Interviewer: Which surface of the target, small ribosomal subunit protein bS16, does this 88-residue minibinder cover?

The target sequence is MIKLRLRRMGAKKQPHYRIVAAEARSPRDGRFIEVVGYYNPKTNPATVKVNAERAKYWLDHGAQPTETVRTLLVRTGVLPGRVNGAPAPAEESPAETSTTEESATEE

The starting binder is SNYFLDELNFSISKGMPDLGKVLNAYQAGKSLDEGAEEIVEEKRENYRKYYPKMSESEIEEKVEDFREDFEPLVEGVKEIIEEERKRQ

A model of the two together, with the target as the first chain:
Amino acid sequence: MIKLRLRRMGAKKQPHYRIVAAEARSPRDGRFIEVVGYYNPKTNPATVKVNAERAKYWLDHGAQPTETVRTLLVRTGVLPGRVNGAPAPAEESPAETSTTEESATEE
Amino acid sequence: SNYFLDELNFSISKGMPDLGKVLNAYQAGKSLDEGAEEIVEEKRENYRKYYPKMSESEIEEKVEDFREDFEPLVEGVKEIIEEERKRQ
Repeated sequence: MIKLRLRRMGAKKQPHYRIVAAEARSPRDGRFIEVVGYYNPKTNPATVKVNAERAKYWLDHGAQPTETVRTLLVRTGVLPGRVNGAPAPAEESPAETSTTEESATEE
Repeated sequence: SNYFLDELNFSISKGMPDLGKVLNAYQAGKSLDEGAEEIVEEKRENYRKYYPKMSESEIEEKVEDFREDFEPLVEGVKEIIEEERKRQ
């Protein structure tokens, strides 16, 4: 299973992070397949950059973003926001329930 | 209140509200680690609230995935704050 997750890439005094596609069982040495984005909390404002094409490719092929990465993907417009602050489920499907209810409230 | 911390909180919260909540806790007198654990607990409770059919073991797996990403971010914030303290 492929995940989209953060990896710290900077030196100790340079906290910056890459958003990477990686195997879910990736070794502790931090091996990853592809960099799809960047986060730097030290800049003002904090820097968030996502290669939308590459991020969408992995998402379309079943990659699961961590909650932290999902927040960044929503921030940058790659994913829609969450309903009522709920954590993201493993698989999302739009609820296509159209309920037409005529309330008797007229003028 | 410390203007540096206020600016950092505002900047970080725009892109990553959970990390901003850690700074809120820190500015209220908690350690950054304590603030981070509060956010982790919030995630656990949200999984229970919104996904009542999810098993506890599955919830813990998702919480640990969150922690693995979140802890290095909190460490980065510690370094940013430490660097500012040295400049003062």

Designer: It covers basic and aromatic strand residues, including Arg5, Arg8 and Tyr39, the loop around Pro41, the helix bearing Thr68 and Leu72, and a loop around Pro87. Every structure and binding effect here is a computational prediction, not a measurement. Each mutant is built on and compared with the reference, the best design so far.

Interviewer: True or false: G15S/N46M makes the binder weaker.

Designer: False, it is predicted to bind more strongly, and becomes the reference. Gly15, in the binder's first helix, hardly reached the target, whereas serine touches and hydrogen-bonds to target Tyr39. In the third helix, Met46 only grazes target Pro87, which asparagine rested against. Serine looks the likelier contributor, but this pair cannot establish that.

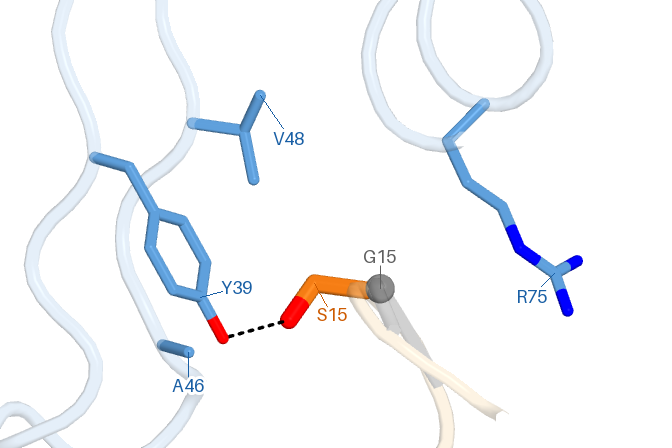
G15S near target Tyr39 and Arg75, with the old side chain gray, the new one orange and target residues blue. Here and below, any dashes link polar atoms that lie close in one sampled model; the text follows the consensus of the predictions, so the two can differ.

Interviewer: What happens to binding with S11R/Y50A?

Designer: It probably deteriorates. Binder Ser11 hydrogen-bonds to the target backbone at Thr43 and Ala46; arginine bonds at Lys42 instead. Alanine loses the contact that binder Tyr50's ring made with target Ala86 and Pro87. Either could be responsible.

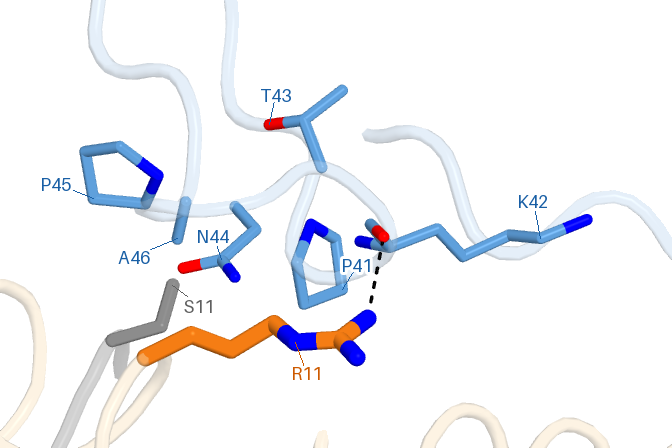
S11R beside the target loop from Pro41 to Ala46.

Interviewer: If we introduced S15P/E68Y, should we expect improvement?

Designer: No, expect a decline. Proline still touches target Tyr39 but cannot hydrogen-bond to it, and may strain the binder's helix. In the fourth helix, Tyr68 lies against target Arg5 and Arg28, but gives up glutamate's salt bridge to Arg5.

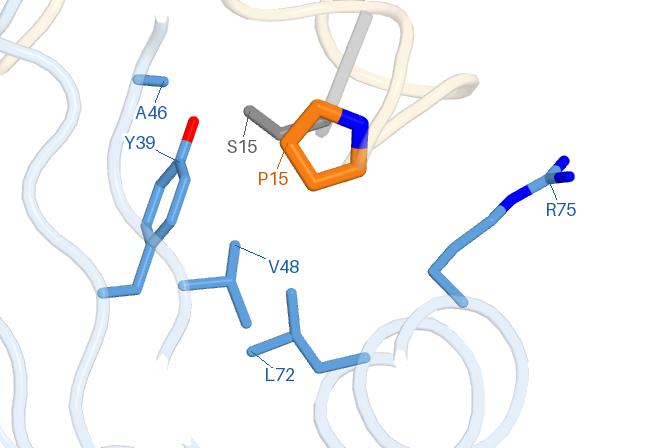
S15P near target Tyr39, Val48 and Leu72.

Interviewer: Does S11L/E79Q improve recognition?

Designer: No, predicted recognition worsens sharply. Leucine keeps contact with target Asn44 but loses serine's hydrogen bonds. Gln79, in the binder's fourth helix, reduces a salt bridge with target Arg8 to a hydrogen bond. Losing that charge may matter, though the substitutions are not separated.

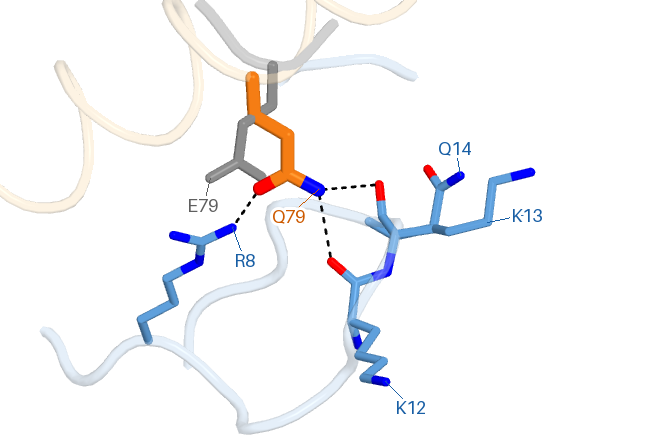
E79Q near target Arg8 and Lys13.

Interviewer: Should E79D be avoided?

Designer: Yes, predicted binding drops. Aspartate retains the salt bridge to target Arg8, so the contacts don't explain the decline. Perhaps glutamate's extra carbon allows better geometry.

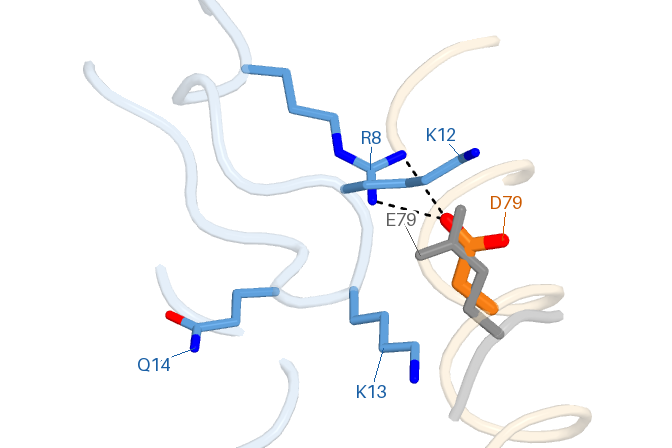
E79D near target Arg8 and Lys13.

Interviewer: How does Y47R/Y50R alter recognition?

Designer: It is essentially unchanged in the prediction, so the reference stays. Arg47 replaces tyrosine's hydrogen bond to target Glu67 with a salt bridge, and binder Lys43 forms one too. Arg50 loses contact with target Ala86 and Pro87. Gains and losses may cancel.

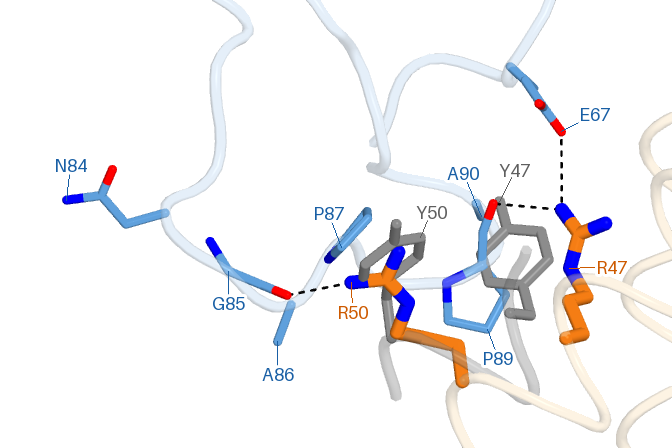
Y47R/Y50R near target Glu67, Ala86 and Pro87.

Interviewer: True or false: Y51K/F66Y weakens binding.

Designer: False; predicted binding barely shifts. Lys51, in a binder loop, lets go of target Pro87, while Tyr66 leans on target Glu67 as phenylalanine did. The ring at binder position 51 seems dispensable here.

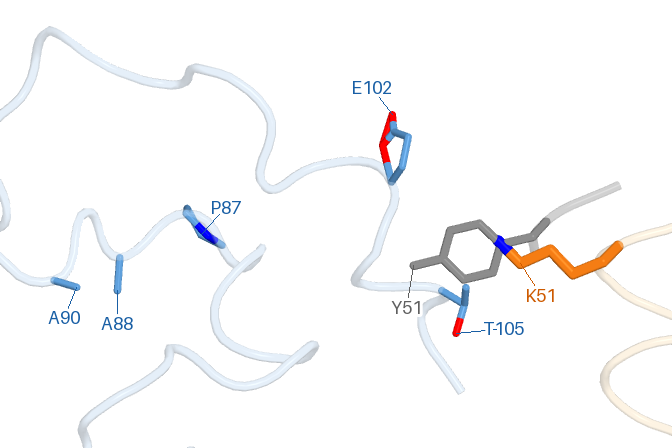
Y51K near target Pro87 and Ala88.

Interviewer: What happens when the binder carries S15Y/F66H?

Designer: Binding probably stays level. Tyr15 trades serine's bond to target Tyr39 for contact with Ala46, Val48 and Arg75. His66 still meets target Glu67, and binder Asp69 gains hydrogen bonds around target Thr68. These gains may offset the lost bond.

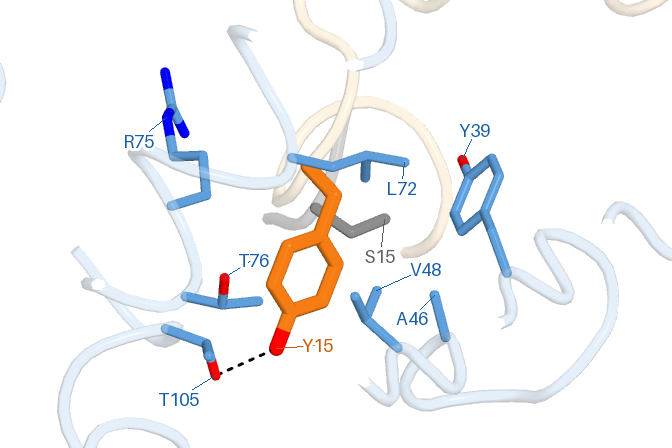
S15Y among target Tyr39, Ala46, Val48 and Arg75.

Interviewer: Should we expect M46N to help?

Designer: No, expect no meaningful change. Restoring asparagine turns methionine's glancing contacts into a steadier one with target Pro87. This mutant differs from the start only by G15S, which suggests serine supplied the earlier gain. The reference keeps Met46.

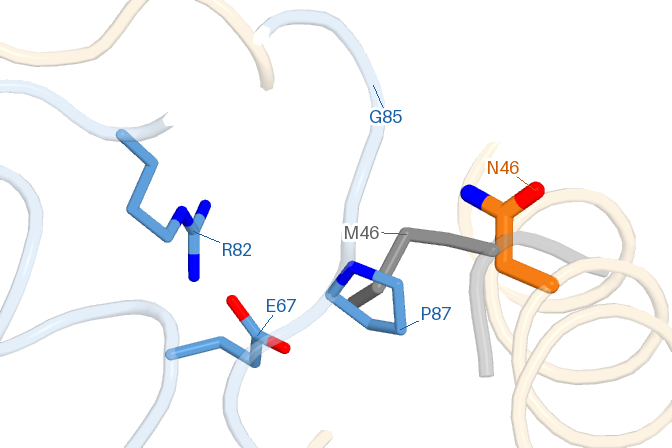
M46N near target Gly85 and Pro87.

Interviewer: Does M16E confer better recognition?

Designer: No, predicted recognition is far worse. Met16, in a binder loop, nestles among target Tyr39, Thr68, Thr71 and Leu72. With glutamate, the complex has no reliable modelled arrangement. Burying a charge in this largely nonpolar patch is probably costly.

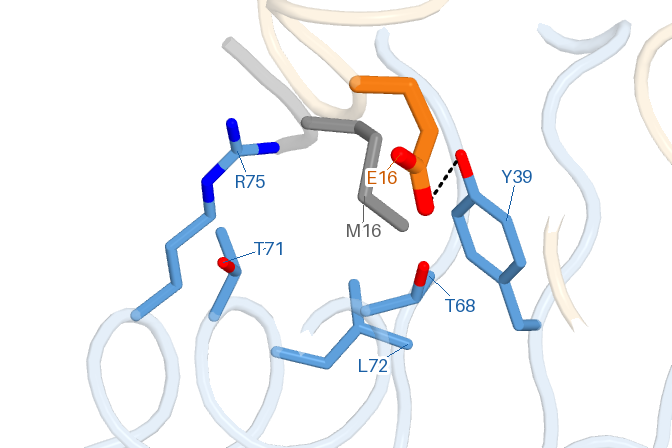
M16E near target Tyr39, Thr68, Thr71 and Leu72.

Interviewer: Should S11D be avoided?

Designer: Not necessarily; it is predicted to be neutral. Aspartate touches target Pro45 and gives up serine's bonds to the target backbone. Losing those bonds is therefore unlikely, by itself, to explain the declines in the arginine and leucine mutants.

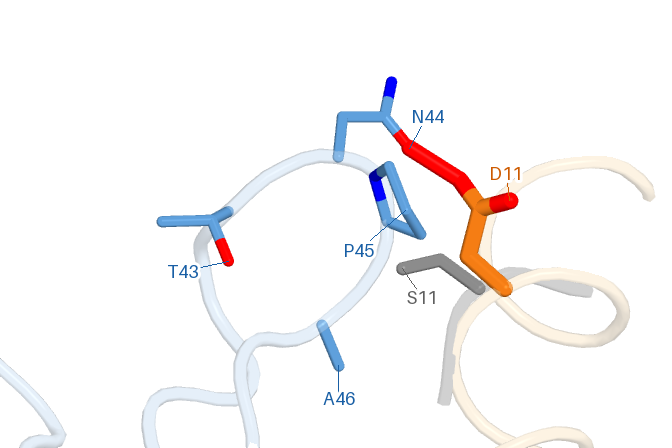
S11D beside target Asn44, Pro45 and Ala46.

Interviewer: How does S15M/L19Y change recognition?

Designer: It is predicted to worsen greatly. Met15 loses the hydrogen bond to target Tyr39 but reaches Val48, Leu72 and Arg75. In the binder's second helix, Tyr19 meets target Thr68, where leucine had no lasting contact. Binder Met16 loses target Thr71, so crowding is possible. Since position 15 accepted tyrosine, bulk there alone is an unlikely cause.

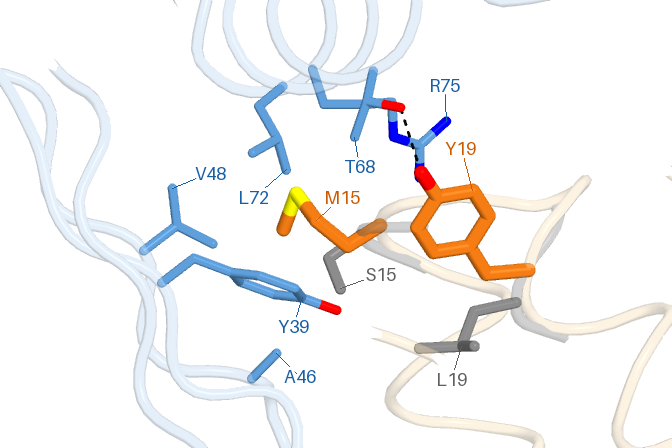
S15M/L19Y near target Tyr39, Val48, Thr68 and Leu72.

Interviewer: True or false: M46W makes a weaker binder.

Designer: False, it is predicted to be stronger, and becomes the reference, with Ser15 retained. Where methionine only skimmed the target, tryptophan rests against Arg82 and Pro87 and hydrogen-bonds to the backbone of Gly85. A broad ring with a hydrogen-bond donor plausibly suits this loop better than either asparagine or methionine.

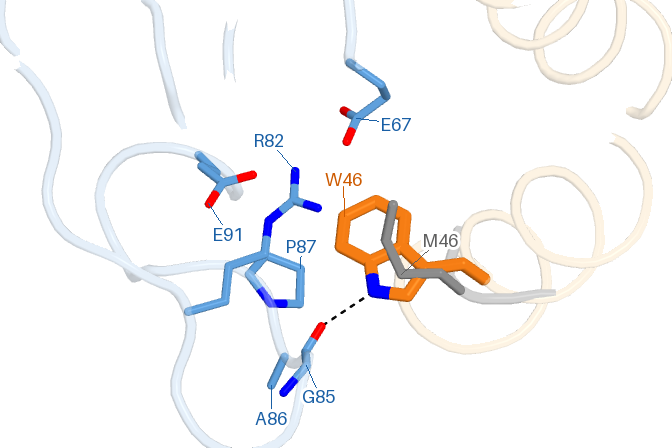
M46W near target Arg82, Gly85 and Pro87.

Interviewer: What does K62R do to binding?

Designer: Binding probably holds steady. Neither side chain at this position in the binder's fourth helix keeps hold of the target, and the charge is conserved.

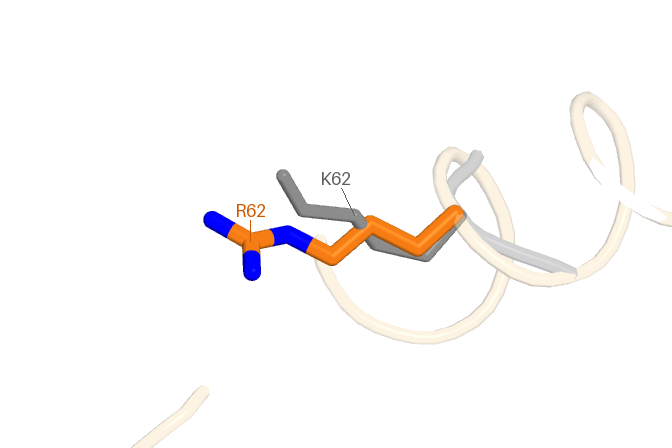
K62R, with no target residue close enough to draw.

Interviewer: If we introduced D69E/L73I, should the binder improve?

Designer: No, expect a large decline. Both sit in the fourth helix. Glu69 keeps aspartate's hydrogen bonds to target Leu6 and Thr66 and adds one to Thr68, but loses contact with Arg5. Ile73 still meets target Leu6 and Tyr17 but loses Tyr39. This area seems to demand exact shapes, though either substitution could be the cause.

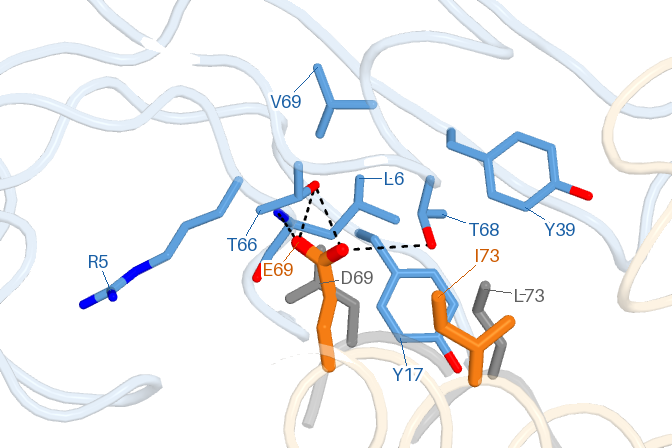
D69E/L73I near target Arg5, Leu6, Tyr17, Tyr39 and Thr66.

Interviewer: Does D6N/K62R improve recognition?

Designer: No; predicted recognition is unaffected. Neither binder position 6, in the first helix, nor position 62 engages the target consistently, before or after.

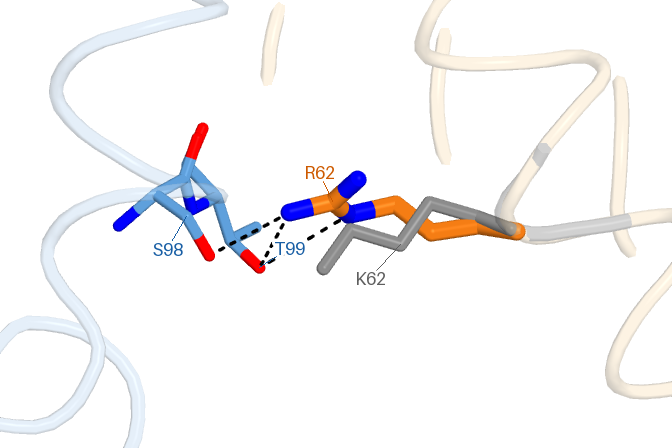
K62R with target Ser98 and Thr99.

Interviewer: Should M16N be avoided?

Designer: Yes, predicted binding falls. Asparagine only brushes target Tyr39 and Thr71, and loses methionine's contacts with Thr68 and Leu72. It is uncharged, so together with the glutamate result this suggests the patch needs nonpolar filling.

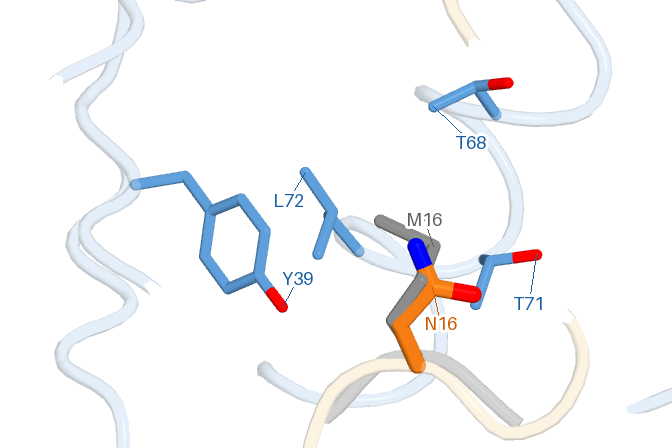
M16N near target Tyr39, Thr68, Thr71 and Leu72.

Interviewer: How does L19F affect recognition?

Designer: Predicted recognition worsens sharply. Leucine and phenylalanine both just graze target Tyr39, and binder Ile80 loses target Pro41, which hardly explains so large a drop. The Tyr19 mutant also fared badly, so a ring here may disturb the binder's own packing.

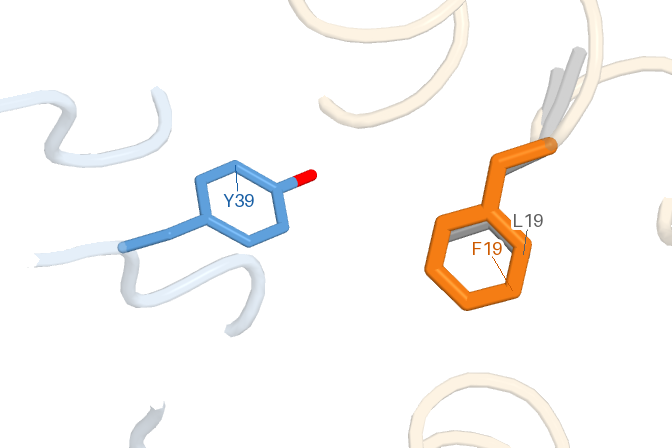
L19F beside target Tyr39.

Interviewer: True or false: K62R/P72L weakens the binder.

Designer: False; predicted binding hardly moves. Leu72, in the binder's fourth helix, keeps proline's backbone hydrogen bond to target Tyr17 and adds contact with Leu6. Arg62 just reaches target Gln64. Binder Ile80 again loses target Pro41, so that loss alone seems tolerable.

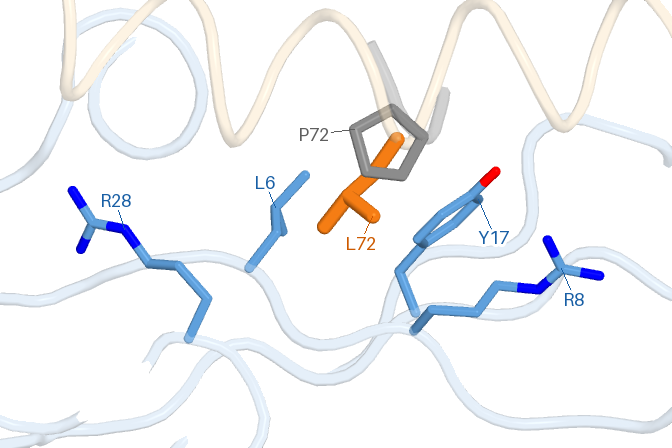
P72L near target Leu6 and Tyr17.

Interviewer: Which design comes out best?

Designer: The one carrying G15S/N46W relative to the start. It is predicted to bind far better than the starting binder, with a confidently modelled interface.

Its sequence is SNYFLDELNFSISKSMPDLGKVLNAYQAGKSLDEGAEEIVEEKREWYRKYYPKMSESEIEEKVEDFREDFEPLVEGVKEIIEEERKRQ

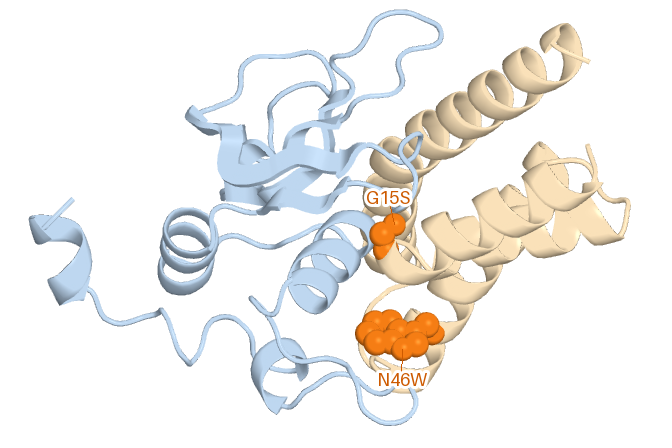
The final complex, with the target pale blue, the binder pale orange and side chains that differ from the start as orange spheres.

Interviewer: What does this target want from a binder?

Designer: The predictions favor nonpolar Met16 in the patch between target Tyr39 and Leu72, with Ser15 hydrogen-bonding to Tyr39, and a broad Trp46 ring against target Arg82 and Pro87. Along the binder's fourth helix, they favor acids facing the target's basic residues, most clearly full-length Glu79 opposite Arg8. Paired substitutions also argue, less directly, for keeping binder Glu68, Asp69 and Leu73.

They disfavor polar or charged replacements for binder Met16, aromatic rings at position 19 and a shorter acid at 79. Binder positions 6, 51, 62, 66 and 72 appear tolerant of the substitutions tried. Extra contacts alone do not reliably improve predicted binding.